# Fitting a nanobody to a HotDog ACOT-type domain

A phenylalanine in a loop was the only aromatic residue at the site where a nanobody (VHH) met its target, a HotDog ACOT-type domain-containing protein. All structures and outcomes below were computational predictions, never tested by experiment.

Target sequence: MDLKNMGEPKIKIVAMPRDTNPAGNIFGGWILAQIDKAGAVAAREVAPIRVVTISFKEVIFKEPVFVGDLVSCYAKIIGVGKTSIRVKVDVIVQRLNEDNKVVKIPVTSAEVTYVSVDRAGNKRVIDEDLKKLCGF

Starting nanobody: QVKLQQSGGGLVQPGGSLRLSCAASESISKFIQYGWYRQAPGNQRELVATINSRDITYYADSVKGRFTISRDNAKNTVYLQMNNLEPGDTAVYYCNLQKGSKSGKAYSYWGQGTQVTVSS

A model of the two together, with the target as the first chain:
Amino acid sequence: MDLKNMGEPKIKIVAMPRDTNPAGNIFGGWILAQIDKAGAVAAREVAPIRVVTISFKEVIFKEPVFVGDLVSCYAKIIGVGKTSIRVKVDVIVQRLNEDNKVVKIPVTSAEVTYVSVDRAGNKRVIDEDLKKLCGF
Amino acid sequence: QVKLQQSGGGLVQPGGSLRLSCAASESISKFIQYGWYRQAPGNQRELVATINSRDITYYADSVKGRFTISRDNAKNTVYLQMNNLEPGDTAVYYCNLQKGSKSGKAYSYWGQGTQVTVSS
């Protein structure tokens, strides 16, 4: 993972004690919720009215997340169909290491699929001009 | 390998107090999160209290105002002061300390557990 070229995160949030599991780590479901939010924000570049989450794919939990970690979710569109948007989300945490220096650690990645919908929730064909602006 | 030695539990009447201690085999100043969990028979382990390296605390709703977590870096010890104890506080209490390695990889260490029994 190339941390230098990720741009600005779509979500940046501190993990809180209320979201821990019995092993003392942040619950994976909480992390998935942040991934979904980040992916939806990115998908709005080509689906500005509304999106609906369809699926998560290839979810990889690489490292545990601790209470107090600063969680950053980076989301990038990787494919655009007629009404669908595929988004790659990478989750990086900032944590103090044993020398009291802040380090960045990749902890989770996923691909999320969204569908573009109108205000009524019906599928909406994605604007060709918006596709071109995003390189599709 | 960090070892955590717990002490201070026991039998107490409702309304009483106990102080749990968790002594580490190395300096606790290098850890980023310090916590107490408890497990009653038939239940999953649950979070009781945490304190971080900036002394920001968190308490489960069931213990707010009655329990106080603290740490003493000079003694390499984490404490849980438990006041006004109730039968529902009966459980095995575990301390948990978490640190990042030099690369930031997560390490978590658990004490052996200490029984707290509040007689009804």

Numbering ran sequentially along each chain, with no antibody scheme. At the start, binder I32, Q98 and A106 gathered around that phenylalanine, target F66. The binder's CDR3 backbone hydrogen-bonded to the target stretch from R95 to E98, and its framework covered target P17 and P22 to G24. Each round made substitutions in the template, the best design so far.

## 1. G to T at position 100

With G to T at position 100, the binder was predicted to bind much as before, and the template stayed. This CDR3 glycine had bonded backbone to backbone with target E98. Threonine hydrogen-bonded to the backbone of target L96 and E98 and rested against N97, but binder I32 lost target R95 and binder A106 lost target P64. Gains and losses may have cancelled.

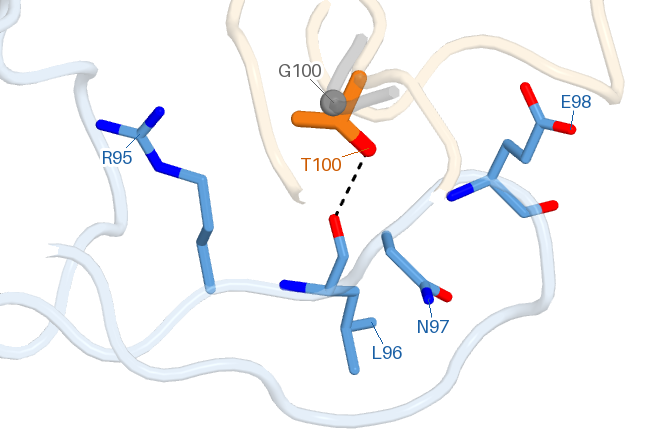
G to T at position 100, with the old residue in gray, the new in orange and target R95, L96, N97 and E98 in blue. Each close-up shows one of several predicted models, with close polar atoms joined by dashes; the text counts only contacts that most of the models share.

## 2. S to D at position 53

S to D at position 53 gave a poorer predicted binder than the template and was dropped. Both CDR2 residues only grazed target L96, while binder I32 came away from target F66 and binder A106 from target P64. The cost may therefore have been indirect.

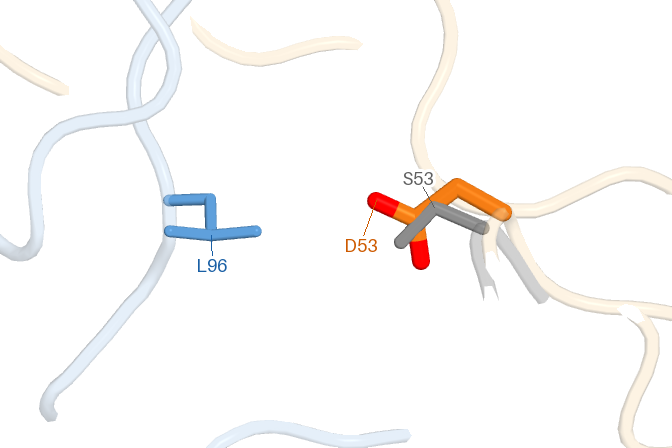
S to D at position 53, beside target L96.

## 3. G to A at position 100

Under G to A at position 100, the modelled interface became stronger, and this design became the template. Alanine kept the backbone bond with target E98 and took over from binder I32 in touching target R95, while binder K102 reached target D99. A methyl group may have steadied the loop while preserving the backbone pairing that threonine had altered in round 1.

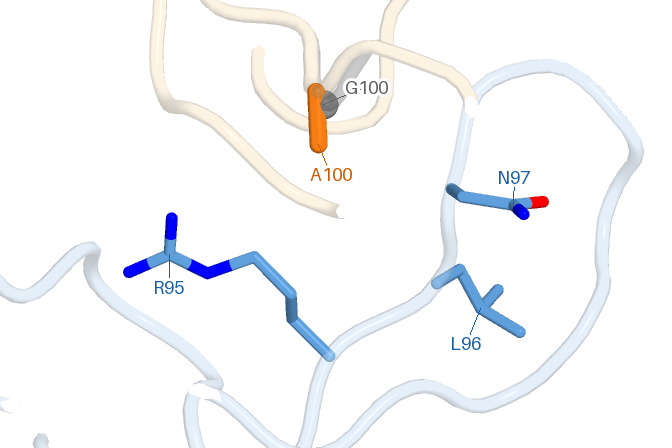
G to A at position 100, with target R95, L96 and N97.

## 4. Q to N at position 33

With Q to N at position 33, the binder was expected to bind more avidly, and the substitution was carried forward. The CDR1 glutamine had simply leaned on target V67. Asparagine kept that contact and hydrogen-bonded to the V67 backbone, although binder R45 stopped resting against target P22. Being a methylene shorter probably put the amide at a suitable bonding distance.

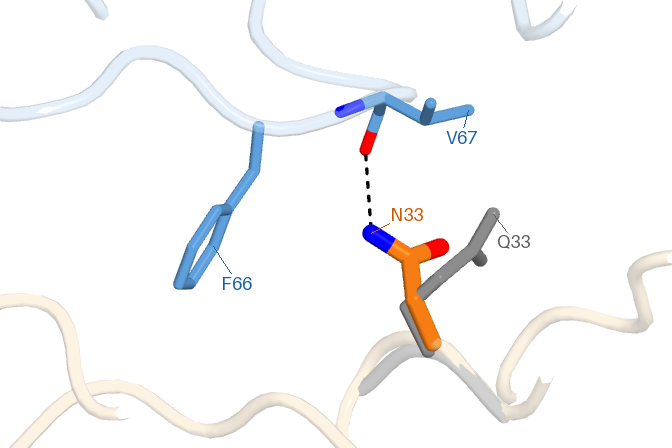
Q to N at position 33, with target F66 and V67.

## 5. T to V at position 50

T to V at position 50 was predicted to be on par with the template and was not kept. Swapping a hydroxyl for a methyl brought this CDR2 residue from a glancing touch into full contact with target P17, and binder R45 settled back against target P22. The extra nonpolar contact apparently counted for little.

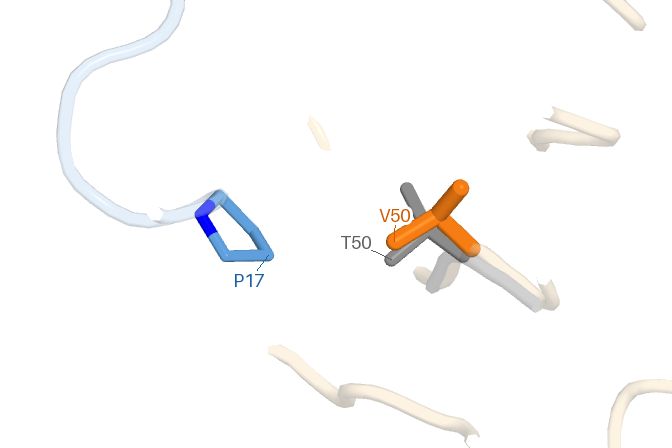
T to V at position 50, beside target P17.

## 6. S to A at position 103

Under S to A at position 103, the computed interface became neither stronger nor weaker, so serine stayed. It had only brushed target V103 and I105, and alanine brushed I105 alone. The hydroxyl seemed to matter little at this edge of CDR3.

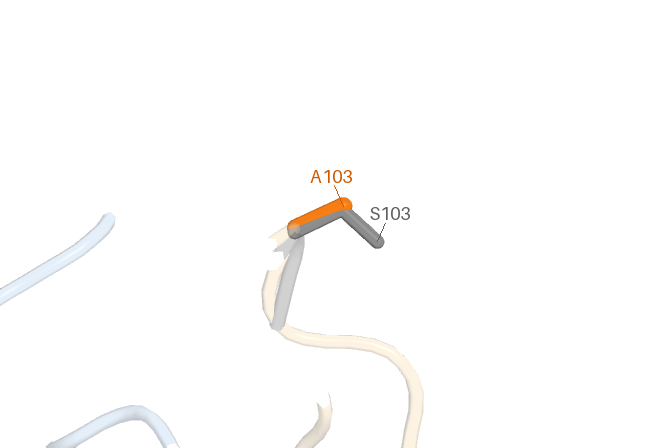
S to A at position 103, with no target residue near enough to be drawn.

## 7. K to Y at position 30

With K to Y at position 30, predicted binding remained about the same, and the template was retained. Either side chain at this CDR1 position just skimmed target E98. The backbone of binder K102 gained a hydrogen bond to that glutamate, without evident benefit.

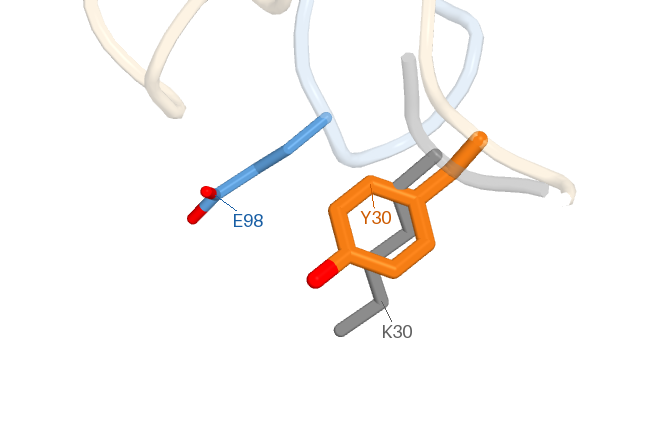
K to Y at position 30, near target E98.

## 8. Positions 33, 105 and 107

N to R at position 33, K to G at position 105 and Y to V at position 107 together gave a far poorer predicted binder, which was discarded. Arginine left target V67 and bonded to the backbone of target A23 and G24. In CDR3, position 105 remained marginal, and valine lost the tyrosine's faint touch on target F66.

The nanobody shifted on the target. Despite new contacts with target A23 and E63, binder Y37 lost target G24, and binder Q44 and R45 lost their holds on target P22. The long arginine may have caused the shift, but its effect was not isolated.

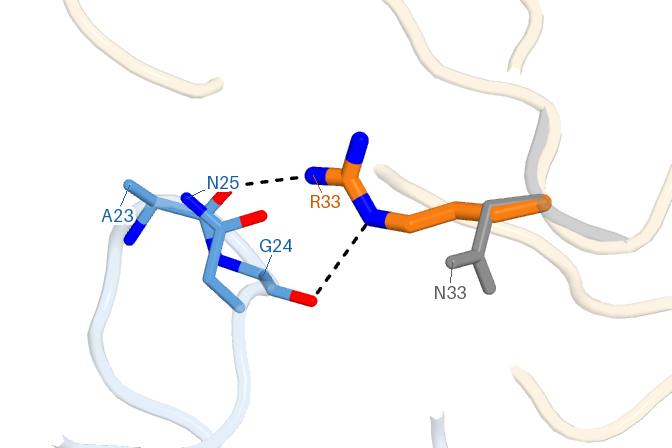
N to R at position 33, with the old binder laid onto the new pose beside target A23, G24 and N25.

## 9. Positions 32, 58 and 98

Under I to L at position 32, Y to F at position 58 and Q to R at position 98, the modelled interface became far weaker, and none was kept. In CDR1, leucine held target L96 but lost F66. In CDR2, phenylalanine held target P17 but lost R18. In CDR3, arginine kept the glutamine's contacts with target G24 and F66 and added a hydrogen bond to N25. Binder R45 also lost its bond to the backbone of target P22. The scattered losses probably outweighed the gain, though no single substitution could be blamed.

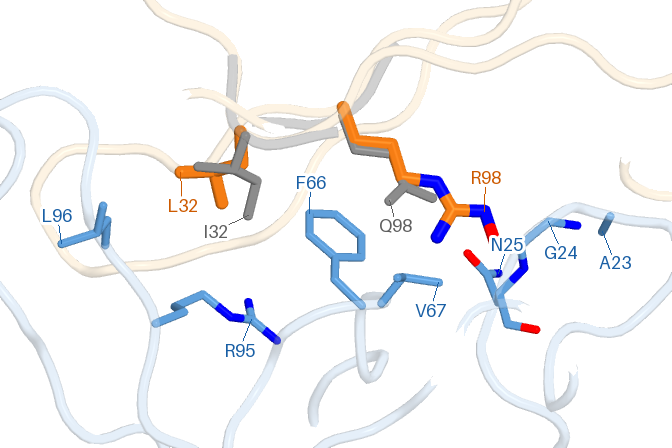
Q to R at position 98 and I to L at position 32, with target residues including G24, N25, F66 and L96.

## 10. Positions 52, 100 and 106

With N to Y at position 52, A to T at position 100 and A to S at position 106, the binder was predicted to bind more avidly, and all three entered the template. The CDR2 asparagine had made no lasting contact, whereas the broad tyrosine lay against target P17, V67 and G68. Threonine kept the backbone pairing with target E98, hydrogen-bonded to R95 and touched N97. Serine preserved the alanine's fit against target P64 and F66 while adding hydrogen bonds to E63 and R95.

Elsewhere, binder K30, R45 and R54 gained contacts with target E98, P22 and N97, respectively. Binder I32 left target F66, and the backbones of binder K102 and G104 released target N97 and R95. The new ring and hydroxyls plausibly paid for these losses, but the credit could not be divided. Threonine alone had brought no gain over glycine in round 1.

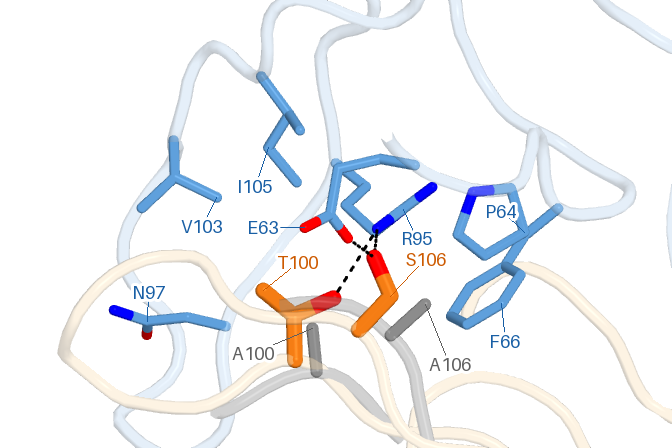
A to S at position 106 and A to T at position 100, with target residues including E63, P64, F66, R95 and N97.

## 11. S to R at position 53

S to R at position 53 left predicted binding level with the template, which was unchanged. Arginine reached target G68, which serine had hardly touched. This position thus tolerated a long positive side chain better than it had the aspartate of round 2, though on a different template.

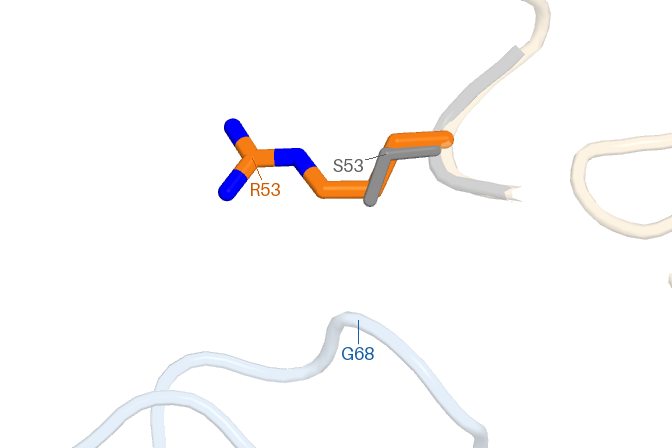
S to R at position 53, beside target G68.

## 12. N to M at position 33

Under N to M at position 33, the computed interface became much weaker, so asparagine stayed. Methionine had no amide to bond with the backbone of target V67 and found no stable contact. Binder Q98 also lost its hydrogen bonds to target G24 and N25, as did binder R45 to target P22. New contacts of binder I32 with target F66 and binder T100 with target R95 did not compensate. The asparagine had probably helped hold a wider polar network in register.

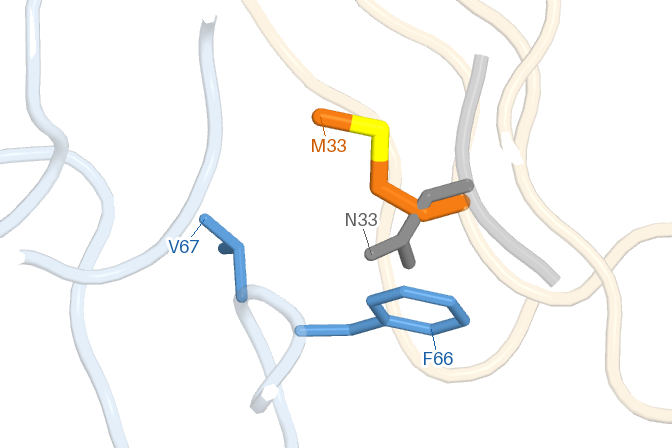
N to M at position 33, with target F66 and V67.

## 13. Positions 33, 106 and 107

With N to A at position 33, S to N at position 106 and Y to R at position 107, the binder was expected to bind far less avidly, and the set was rejected. Alanine lost the bond to target V67. Asparagine still touched target F66 but gave up E63, P64 and R95, and arginine lost the tyrosine's slight contact with target F66.

The nanobody moved, gaining CDR3 hydrogen bonds along target L96 to E98, while binder K30, I32 and Q44 lost contacts. Removing polar anchors at both 33 and 106 was a likely cause, although their shares were unknown.

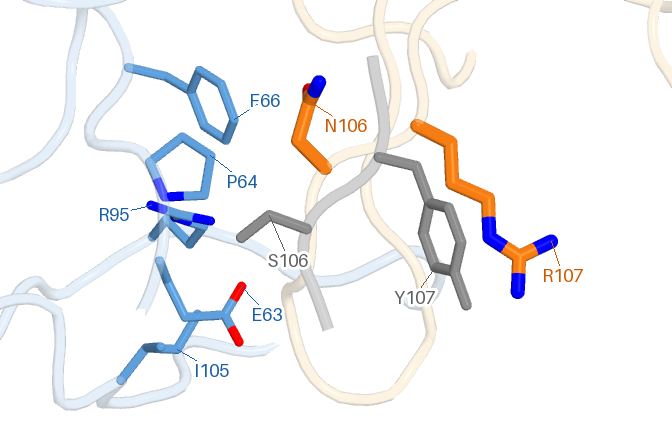
S to N at position 106 and Y to R at position 107, with target E63, P64, F66, R95 and I105.

## 14. Q to Y at position 98

Q to Y at position 98 gave a much poorer predicted binder and was not adopted. Tyrosine, like glutamine, hydrogen-bonded to target G24 and N25 and lay against F66, so its own contacts did not explain the drop. The bulky ring may have disturbed its neighbours: binder K99 lost a salt bridge with target E98, and binder K30 lost contact with the same residue. Binder T100 traded its bond to target R95 for bonds to the target backbone.

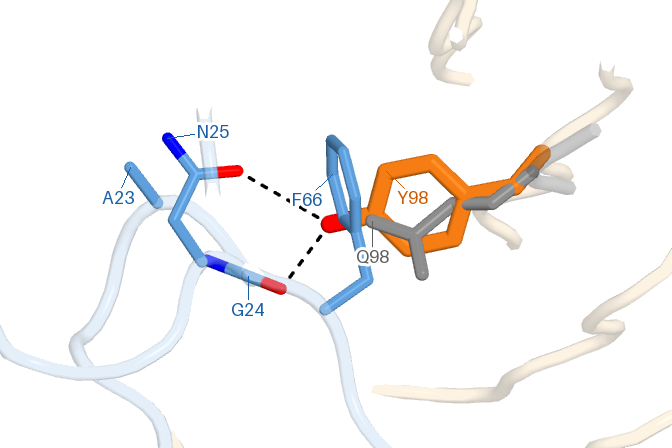
Q to Y at position 98, with target A23, G24, N25 and F66.

## 15. S to Q at position 106

Under S to Q at position 106, the modelled interface became weaker, and serine was retained. Glutamine rested against target F66 and R95 but lost P64 and the hydrogen bonds to E63 and R95. Despite some gains at binder Y58 and T100, binder Q98 lost its bond to target N25, and binder K30 and K99 lost target E98. As with asparagine in round 13, the amide was probably too large to sit where the hydroxyl had.

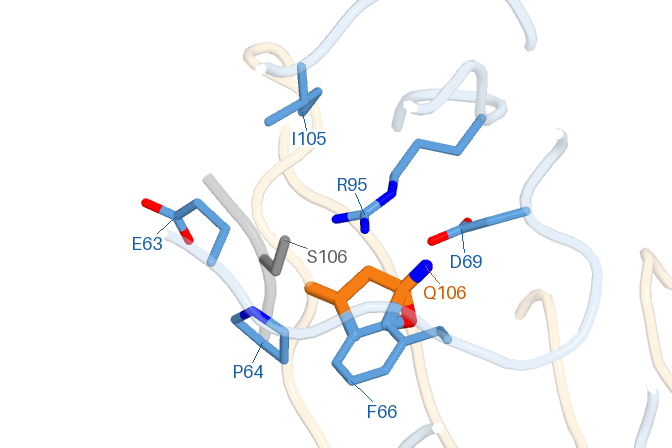
S to Q at position 106, with target residues including E63, P64, F66 and R95.

## The final design and what the target wanted

The best design overall came from round 10 and was predicted to bind far better than the start. It differed by carrying N33, Y52, T100 and S106.

Final nanobody: QVKLQQSGGGLVQPGGSLRLSCAASESISKFINYGWYRQAPGNQRELVATIYSRDITYYADSVKGRFTISRDNAKNTVYLQMNNLEPGDTAVYYCNLQKTSKSGKSYSYWGQGTQVTVSS

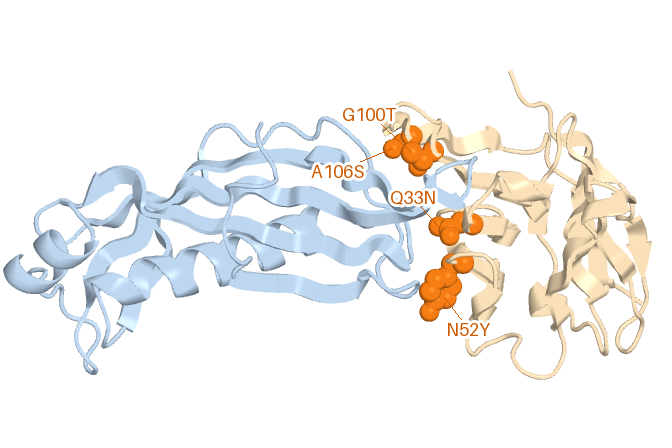
The whole final complex, with the target in pale blue, the binder in pale orange and side chains that differ from the start as orange spheres.

The predictions favored polar side chains of closely matched size around target F66. The best supported were binder N33 for the backbone of target V67, binder Q98 for target G24 and N25, and binder S106 for target E63 and R95. An aromatic residue at binder position 52, covering target P17, V67 and G68, was favored only as part of a group. Position 100 suited alanine or, within that group, threonine, with its backbone paired to target E98.

The single substitutions at binder positions 30, 50 and 103 made little predicted difference. The predictions argued against aspartate at 53, methionine at 33, tyrosine at 98 and glutamine at 106, and against combinations that replaced N33 or Q98. Added contacts did not make up for losing the hydrogen bonds around target F66.